Biochemist: Greasy side chains and unpaired backbone groups both need suitable partners when water leaves an interface. How does a 73-residue minibinder provide them for this DUF4123 domain-containing protein from Xenorhabdus cabanillasii?

The target is: MSQEKLYAIIDGAAEPDLFLMLERYDPPSACLYGEPLQPELVKIAPYLVQVDEKVKIWLECRKTPWGIFVHSAADMKTVRQHLRKYLQVLLPQQEKPVFFVFTIHVISGIFSEY

The starting binder is: NPPPLIMFNLDPPYAKAVLKEIAKNFSKENREEMERILKEYEEEYKKAKSFSEKIEVDRKYAYKFAKVIERAQ

Folding the sequences together gives this model.
Amino acid sequence: MSQEKLYAIIDGAAEPDLFLMLERYDPPSACLYGEPLQPELVKIAPYLVQVDEKVKIWLECRKTPWGIFVHSAADMKTVRQHLRKYLQVLLPQQEKPVFFVFTIHVISGIFSEY
Amino acid sequence: NPPPLIMFNLDPPYAKAVLKEIAKNFSKENREEMERILKEYEEEYKKAKSFSEKIEVDRKYAYKFAKVIERAQ
Repeated sequence: MSQEKLYAIIDGAAEPDLFLMLERYDPPSACLYGEPLQPELVKIAPYLVQVDEKVKIWLECRKTPWGIFVHSAADMKTVRQHLRKYLQVLLPQQEKPVFFVFTIHVISGIFSEY
Repeated sequence: NPPPLIMFNLDPPYAKAVLKEIAKNFSKENREEMERILKEYEEEYKKAKSFSEKIEVDRKYAYKFAKVIERAQ
């Protein structure tokens, strides 16, 4: 079995307790948006979080549509860089929820370069 | 090295919406295959009793969805 890591892409807009969890457990994490980030976007941005047991238990207790899991052998930096390719779809001309469209592009893009 | 394997947690109503949107442009055959796999996924997800089991069902079915998506592109 390859050494897969488990990540979660957590939509801060859907999960209001995200920032409190990040402060409390300090898991490996990275905001998917680039800097500088407007203050009003910080708490509603999508975050890439490495899932350890504390984060998994926290996710289990969520009742929100917080986001999606990602399995990858790549490190945080590589996964983040890959996911950032799809951030352009977060433009407001879409009628569907922004994170929903982002998820569509991430999932569709898994095989576009293969 | 092969590209990173990326899979997703598909809470069934959310997964259904995402995958149906992706499949809108598939051939009839591939769209029907996606619908069959979605039905299987929903049944397996319902059987999962723990969060860890649900994550494994998500992982298993993400591979199956990925095969249809790859074939349809």

Structural biologist: It pairs a strand with a target strand, while its first and third helices cover largely hydrophobic patches. Every structure and outcome here is computed rather than measured.

Biochemist: Take the binder replacements Arg59→Tyr/Tyr63→Arg, in helix 3. Arg59 forms a salt bridge with target Glu4 and touches His71; Tyr63 makes no lasting contact. Is binding more or less avid?

Structural biologist: Much less avid, the prediction says. No reliable pose emerges, so I cannot say which replacement is responsible.

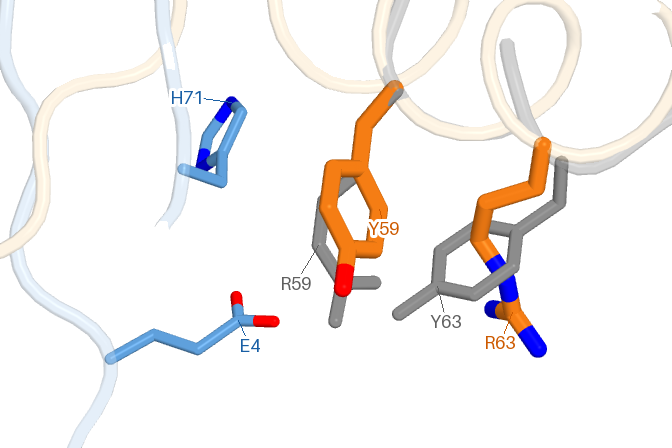
Arg59→Tyr/Tyr63→Arg overlaid on the baseline pose near target Glu4 and His71, with old side chains gray, new ones orange and target residues blue. Dashes in these pictures mark polar contacts in a single prediction; only those that persist from model to model count as bonds in the text.

Biochemist: Glu21, in helix 1, lies against target Phe100 and Ile104, while terminal Gln73 grazes target Ser108 and Ser112. Does Glu21→Tyr/Gln73→Glu make a stronger partner?

Structural biologist: A weaker one, as modelled, with no dependable pose. An aromatic ring might seem suited to that greasy patch, but there are no contacts to explain the result.

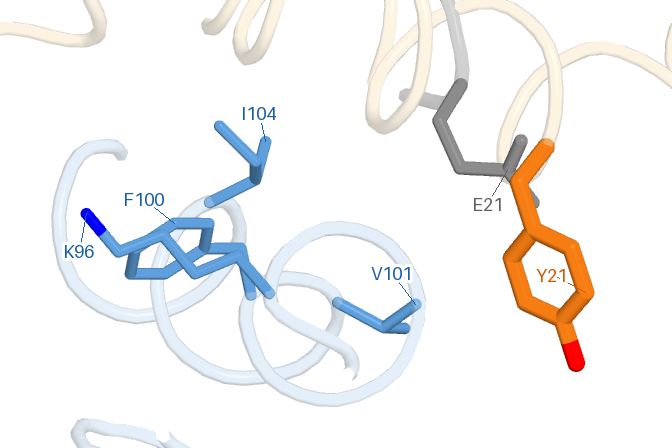
Glu21→Tyr near target Lys96, Phe100 and Ile104.

Biochemist: Where does Val18→Gly/Ile55→Gln/Arg59→Asn stand? Val18 rests on target Phe100, Thr103 and Ile104, Ile55 on target Lys56 and Phe69, and Arg59 pairs with target Glu4.

Structural biologist: Far behind the baseline in predicted binding, and without a credible placement. Both helices probably lose hydrophobic packing, and glycine also tends to loosen a helix.

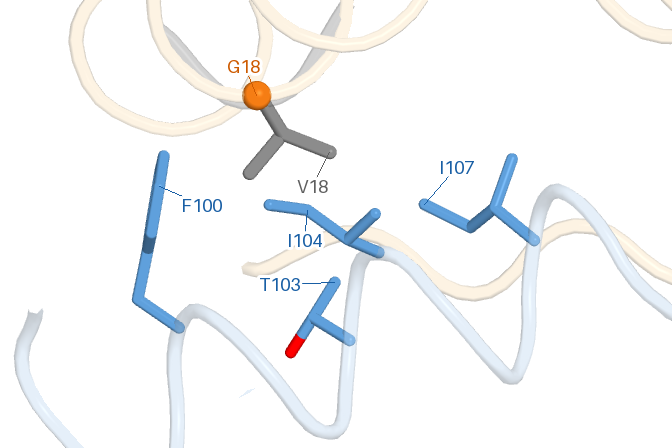
Val18→Gly overlaid on the baseline pose near target Phe100, Thr103 and Ile104.

Biochemist: Would Tyr14→Thr/Ile22→Thr/Phe51→Lys destabilise the complex? Tyr14 touches target Phe100 and hydrogen-bonds to Thr103. Ile22 meets target Ile104 and Ile107, and Phe51, in helix 3, meets target Lys56, Leu59, Glu60 and Phe69.

Structural biologist: Yes, severely, by prediction, and the pose becomes uncertain. Three packing residues turn smaller or charged, which plausibly leaves the target's hydrophobic surface poorly covered.

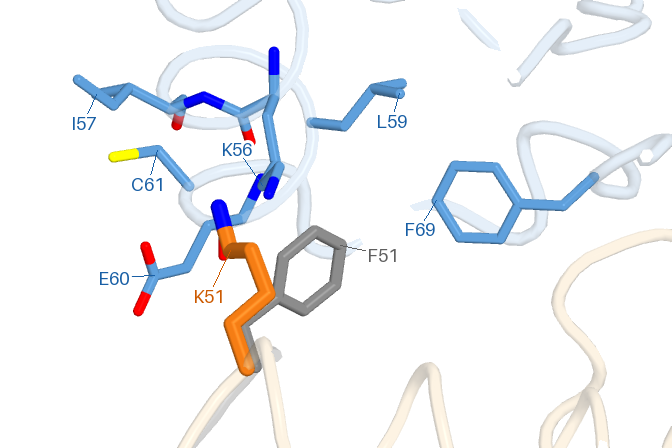
Phe51→Lys overlaid on the baseline pose near target Lys56, Leu59, Glu60 and Phe69.

Biochemist: Consider Ile55→Val/Arg59→Phe/Glu70→Trp. Ile55 covers target Lys56 and Phe69, Arg59 reaches target Glu4 and His71, and Glu70 skims target Phe111. More avid or less?

Structural biologist: Far less, it seems from the model, which finds no firm pose. The cause is unclear, but making helix 3 more aromatic evidently does not suffice.

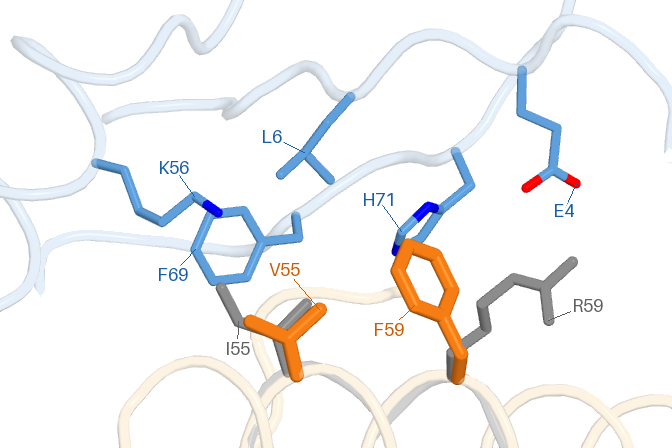
Arg59→Phe/Ile55→Val overlaid on the baseline pose near target Glu4, Lys56, Phe69 and His71.

Biochemist: In the N-terminal loop, Pro3 touches target Tyr114 and Pro4's backbone hydrogen-bonds to it. Phe51 sits against target Leu59 and Phe69. Is Pro3→Asn/Pro4→Phe/Phe51→Lys a stronger partner?

Structural biologist: A much weaker one is predicted, with no trustworthy pose. Lys51 recurs, perhaps repelling target Lys56, although removing both prolines could matter too.

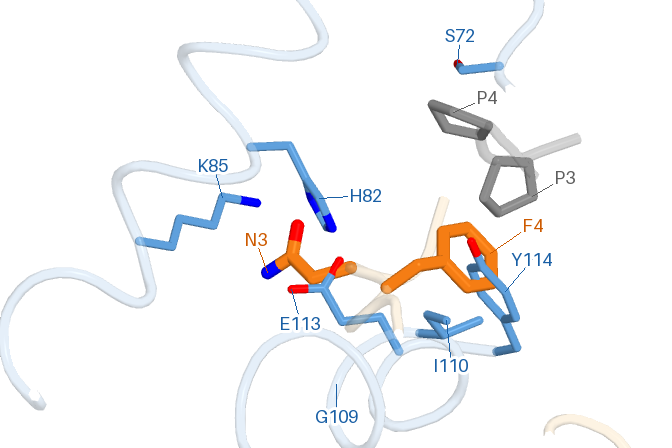
Pro4→Phe/Pro3→Asn overlaid on the baseline pose near target His82, Ile110 and Tyr114.

Biochemist: Just past the binder's strand, Asn9 touches target Phe69 and Leu10 has no regular partner. Ser52 brushes target Lys56. Where does Asn9→Gly/Leu10→Asn/Ser52→Asp stand?

Structural biologist: Ahead in predicted binding, so it becomes the baseline. Asp52 forms a salt bridge with target Lys56, while Gly9 and Asn10 make no persistent contact. The charge pair is a plausible reason, though the loop may also turn more easily.

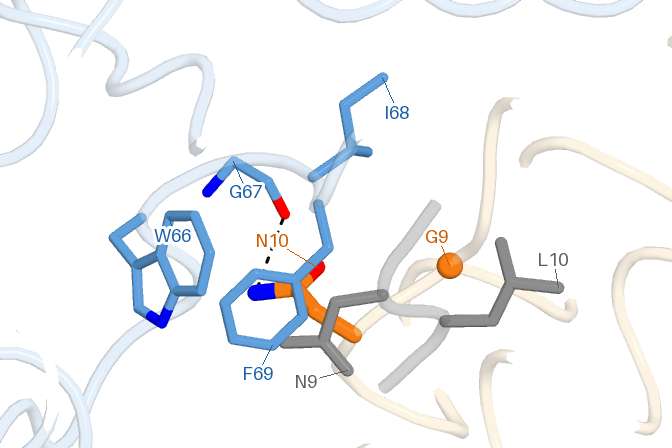
Asn9→Gly/Leu10→Asn near target Trp66, Gly67, Ile68 and Phe69.

Biochemist: Would Pro3→Val/Tyr14→Lys/Arg59→Met destabilise that complex? Pro3 touches target Tyr114, Tyr14 contacts target Phe99, Phe100 and Thr103, and Arg59 retains its salt bridge.

Structural biologist: Yes, the modelled loss is large and the placement unreliable. I suspect position 14, since lysine is a poor substitute for a ring among phenylalanines, but it is not tested alone.

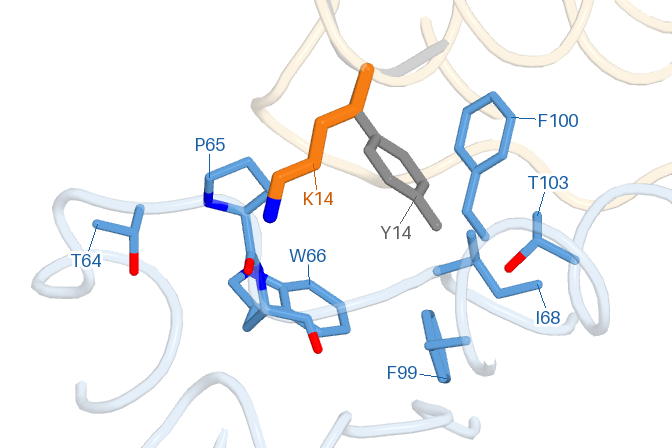
Tyr14→Lys overlaid on the baseline pose near target Phe99, Phe100 and Thr103.

Biochemist: Pro4 leans on target Tyr114, and Arg59 on target Glu4 and His71. What does Pro4→Leu/Arg59→Tyr do to binding?

Structural biologist: It is predicted to become far more avid, and both replacements carry forward. Leu4 nestles among target Val70, Val79, His82, Leu83 and Ile110, and Pro3's backbone bonds to target Ser72. Tyr59 keeps the His71 contact without the salt bridge, which is therefore dispensable here. Filling that hydrophobic pocket probably drives the gain, although the two changes arrive together.

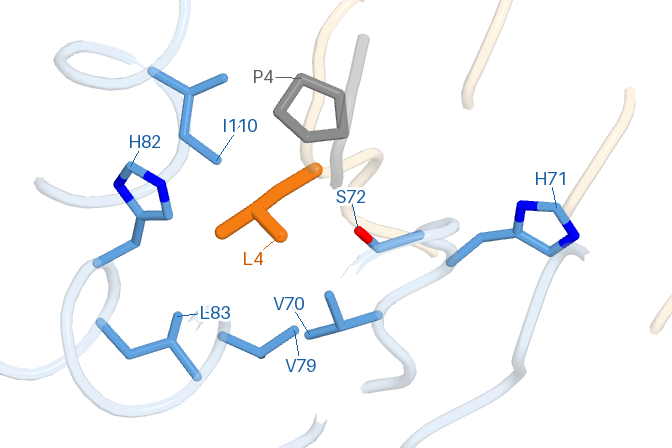
Pro4→Leu near target Val70, Val79, His82, Leu83 and Ile110, with the old binder overlaid on the new pose.

Biochemist: Does Leu5→Phe/Val18→Thr/Ile69→Val give a stronger partner? Leu5 pairs its backbone with target His71, Val18 sits on target Phe100, Thr103 and Ile104, and Ile69, in helix 3, touches target Phe111.

Structural biologist: No, a far weaker one in the calculation. Phe5 keeps the pairing and adds packing against target His71 and Tyr114, and Val69 still reaches Phe111. Thr18 meets target Phe100, Ile104 and Ile107, where burying a hydroxyl may be costly. Tyr14 also loses a hydrogen bond to target Phe99's backbone.

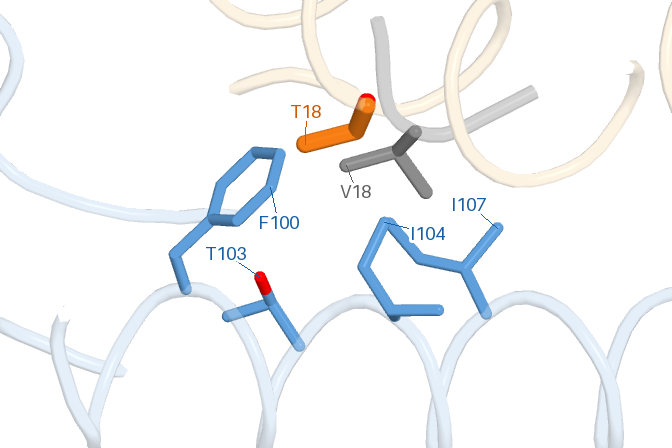
Val18→Thr near target Phe100, Thr103, Ile104 and Ile107.

Biochemist: Along helix 3, Asp58 grazes target Phe69, Ala66 touches target Phe111, and Glu70 brushes both Phe111 and Tyr114. Where does Asp58→Arg/Ala66→Leu/Glu70→Met stand?

Structural biologist: Far behind, as computed. Yet Arg58 lies against target Phe69, Leu66 against Phe111 and Tyr114, and Met70 against Tyr114. Binder Met7 loses its packing on target Leu6 and His71, and Tyr14 its bond to Phe99, but the contacts hardly explain so large a drop.

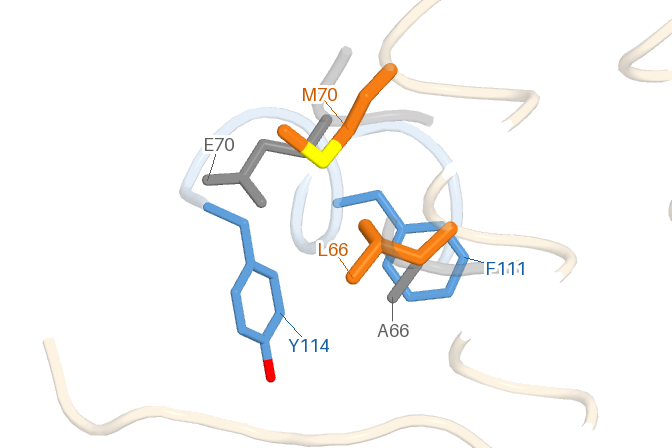
Ala66→Leu/Glu70→Met near target Phe111 and Tyr114.

Biochemist: Tyr59 touches target His71, and Ile69 target Phe111. Would Tyr59→Asp/Ile69→Val destabilise the complex?

Structural biologist: Greatly, according to the prediction, which settles on no pose. Aspartate could repel target Glu4, and valine offers less hydrophobic surface. Both candidates with Val69 fare badly, though neither isolates it.

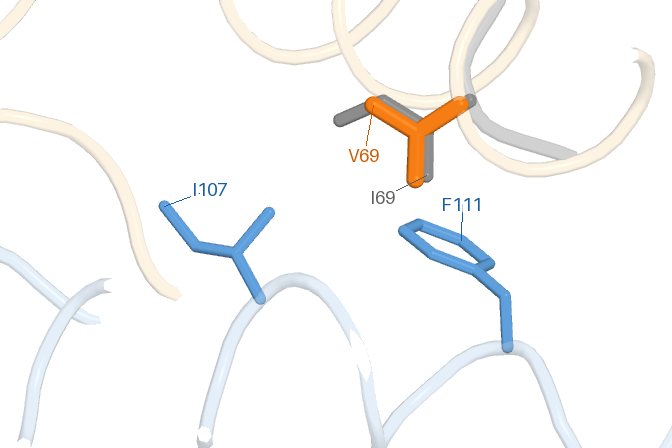
Ile69→Val overlaid on the baseline pose near target Ile107 and Phe111.

Biochemist: Pro12, early in helix 1, has no stable target contact. Ala66 touches target Phe111, and Glu70 skims it and Tyr114. Is Pro12→Val/Ala66→Leu/Glu70→Met more or less avid?

Structural biologist: More avid, the model suggests, making it the baseline. Leu66 covers target Phe111 and Tyr114, and Met70 meets Tyr114, plausibly a good match for those rings. Val12 still has no partner. Since the same pair fares poorly with Pro12 and Arg58 present, context appears to matter.

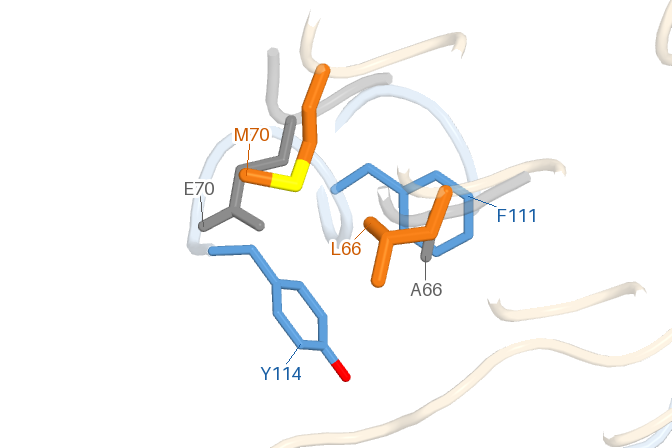
Ala66→Leu/Glu70→Met beside target Phe111 and Tyr114.

Biochemist: Does Asn1→Ser/Pro3→His/Asp58→Arg make a stronger partner? Asn1 and Asp58 only graze target Thr78 and Phe69, respectively. Pro3 touches target Tyr114 and bonds through its backbone to Ser72.

Structural biologist: Yes, a stronger one is predicted, and all three stay. His3 keeps those contacts and adds a hydrogen bond to target Tyr114, which may help secure the loop. Arg58 lies against target Phe69, while Ser1 has no steady contact. So Arg58 can coexist with Leu66 and Met70.

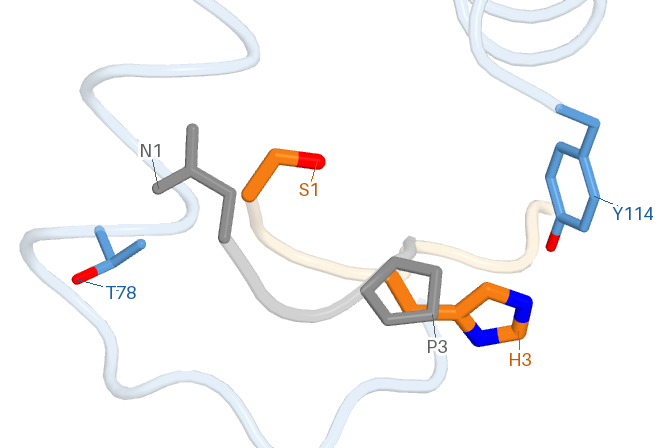
Pro3→His/Asn1→Ser near target Thr78 and Tyr114.

Biochemist: Where does Asp11→Asn/Leu66→Ala/Met70→Glu stand? Loop residue Asp11 touches target Pro65, Leu66 covers target Phe111 and Tyr114, and Met70 meets that tyrosine.

Structural biologist: Behind the baseline in computed binding. Asn11 bonds to target Lys63's backbone and touches Thr64 and Pro65. Ala66 still reaches both rings, but Glu70 loses contact, as does Ile55 with target Phe69. Thinner hydrophobic cover probably outweighs the added hydrogen bond.

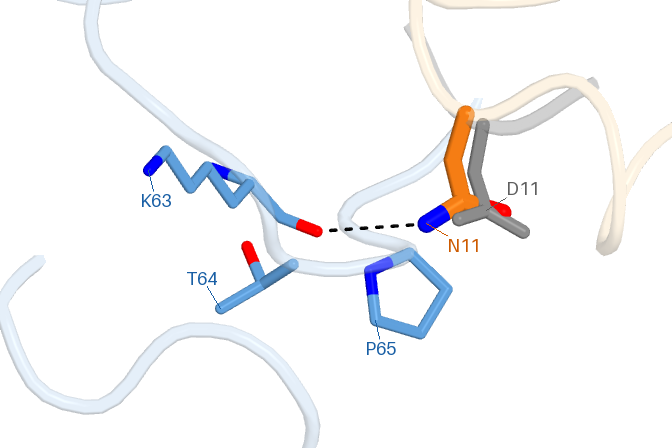
Asp11→Asn near target Lys63, Thr64 and Pro65.

Biochemist: Met7 both pairs its backbone with target Phe69 and touches it. Arg58 lies on the same ring, and Tyr59 just reaches target His71. Would Met7→Leu/Arg58→His/Tyr59→Pro destabilise the complex?

Structural biologist: Yes, heavily in the model, leaving no convincing pose. Proline lacks the amide hydrogen a helix needs, so it may distort helix 3.

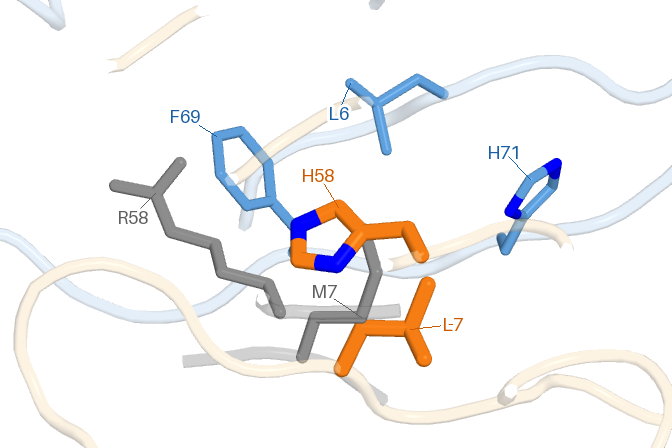
Met7→Leu/Arg58→His near target Leu6, Phe69 and His71.

Biochemist: Leu5, Met7 and Gly9 make backbone hydrogen bonds with target His71, Phe69 and Gly67, respectively. Is Leu5→Lys/Met7→Gln/Gly9→Leu more or less avid?

Structural biologist: Far less, by prediction, with no clear placement. Side chains matter even in backbone pairing: polar ones may pack poorly here, and leucine may not adopt the geometry glycine allows.

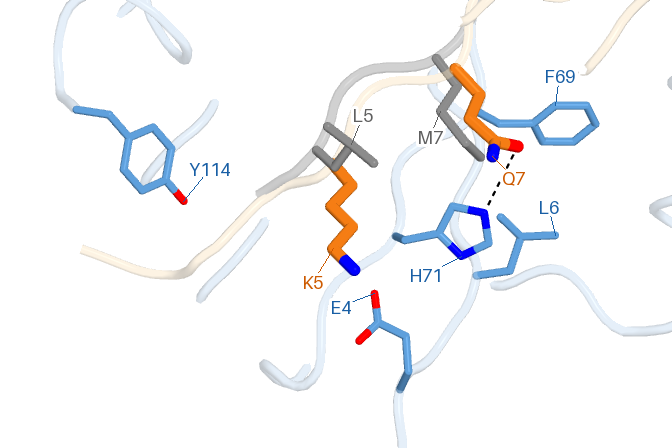
Met7→Gln/Leu5→Lys near target Leu6, Phe69 and His71.

Biochemist: Leu4 sits among target Val70, His82 and Ile110. Phe8 touches target Ile107, and Phe51 meets target Leu6, Lys56, Glu60 and Phe69. Does Leu4→Met/Phe8→Tyr/Phe51→Met give a stronger partner?

Structural biologist: No, a much weaker one is expected, and no secure pose appears. These replacements look conservative, but methionine is more flexible and tyrosine adds a hydroxyl, so exact fit may matter.

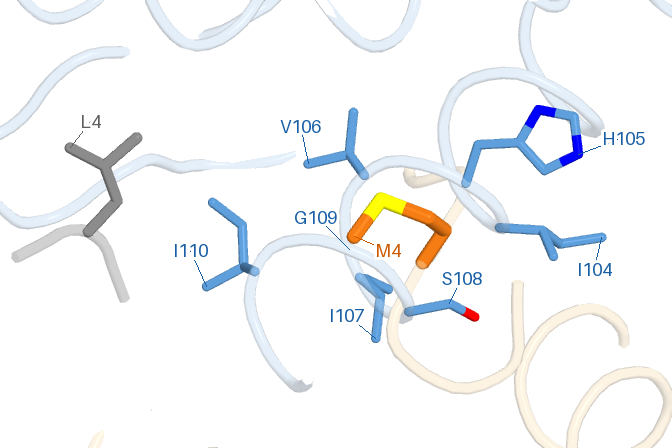
Leu4→Met overlaid on the baseline pose near target Val106, Ile107 and Ile110.

Biochemist: Which design comes out best overall?

Structural biologist: The one carrying Asn1→Ser/Pro3→His/Pro4→Leu/Asn9→Gly/Leu10→Asn/Pro12→Val/Ser52→Asp/Asp58→Arg/Arg59→Tyr/Ala66→Leu/Glu70→Met. It is predicted to bind far better than the start, with a confidently modelled interface.

Its sequence is: SPHLLIMFGNDVPYAKAVLKEIAKNFSKENREEMERILKEYEEEYKKAKSFDEKIEVRYKYAYKFLKVIMRAQ

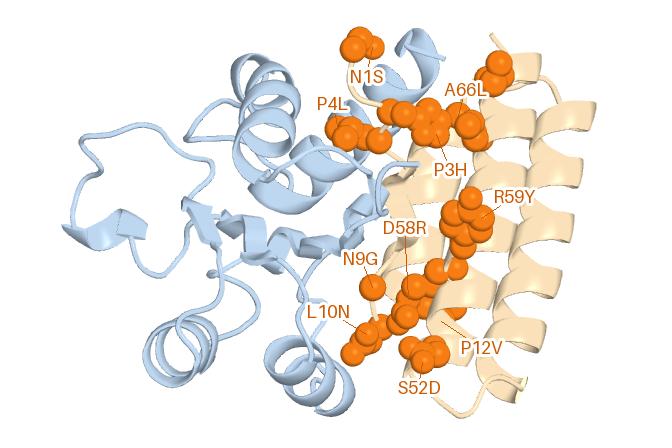
The whole final complex, with the target pale blue, the binder pale orange and side chains that differ from the start shown as orange spheres.

Biochemist: What does this target want from a binder?

Structural biologist: The predictions favor a strand pairing through binder positions 5, 7 and 9 with target His71, Phe69 and Gly67, with glycine at 9. They favor leucine at 4 for the pocket by target Val70, His82 and Ile110, and hydrophobic Ile6 and Phe8 beside target Ile107.

Helix 1 does best with aromatic Tyr14 and aliphatic Val18 and Ile22 over the target's Phe100 and Ile104 patch. Helix 3 supplies Phe51 and Ile55 at target Phe69, and Leu66, Ile69 and Met70 over target Phe111 and Tyr114. Polar partners suit the rim: His3 for target Tyr114, Glu21 for target Lys96 and Asp52 for target Lys56.

The predictions discourage shrinking the hydrophobic anchors or making them polar, putting proline inside helix 3, and assuming that more contacts mean tighter binding. Because every candidate combines replacements, each preference for a single position remains an inference.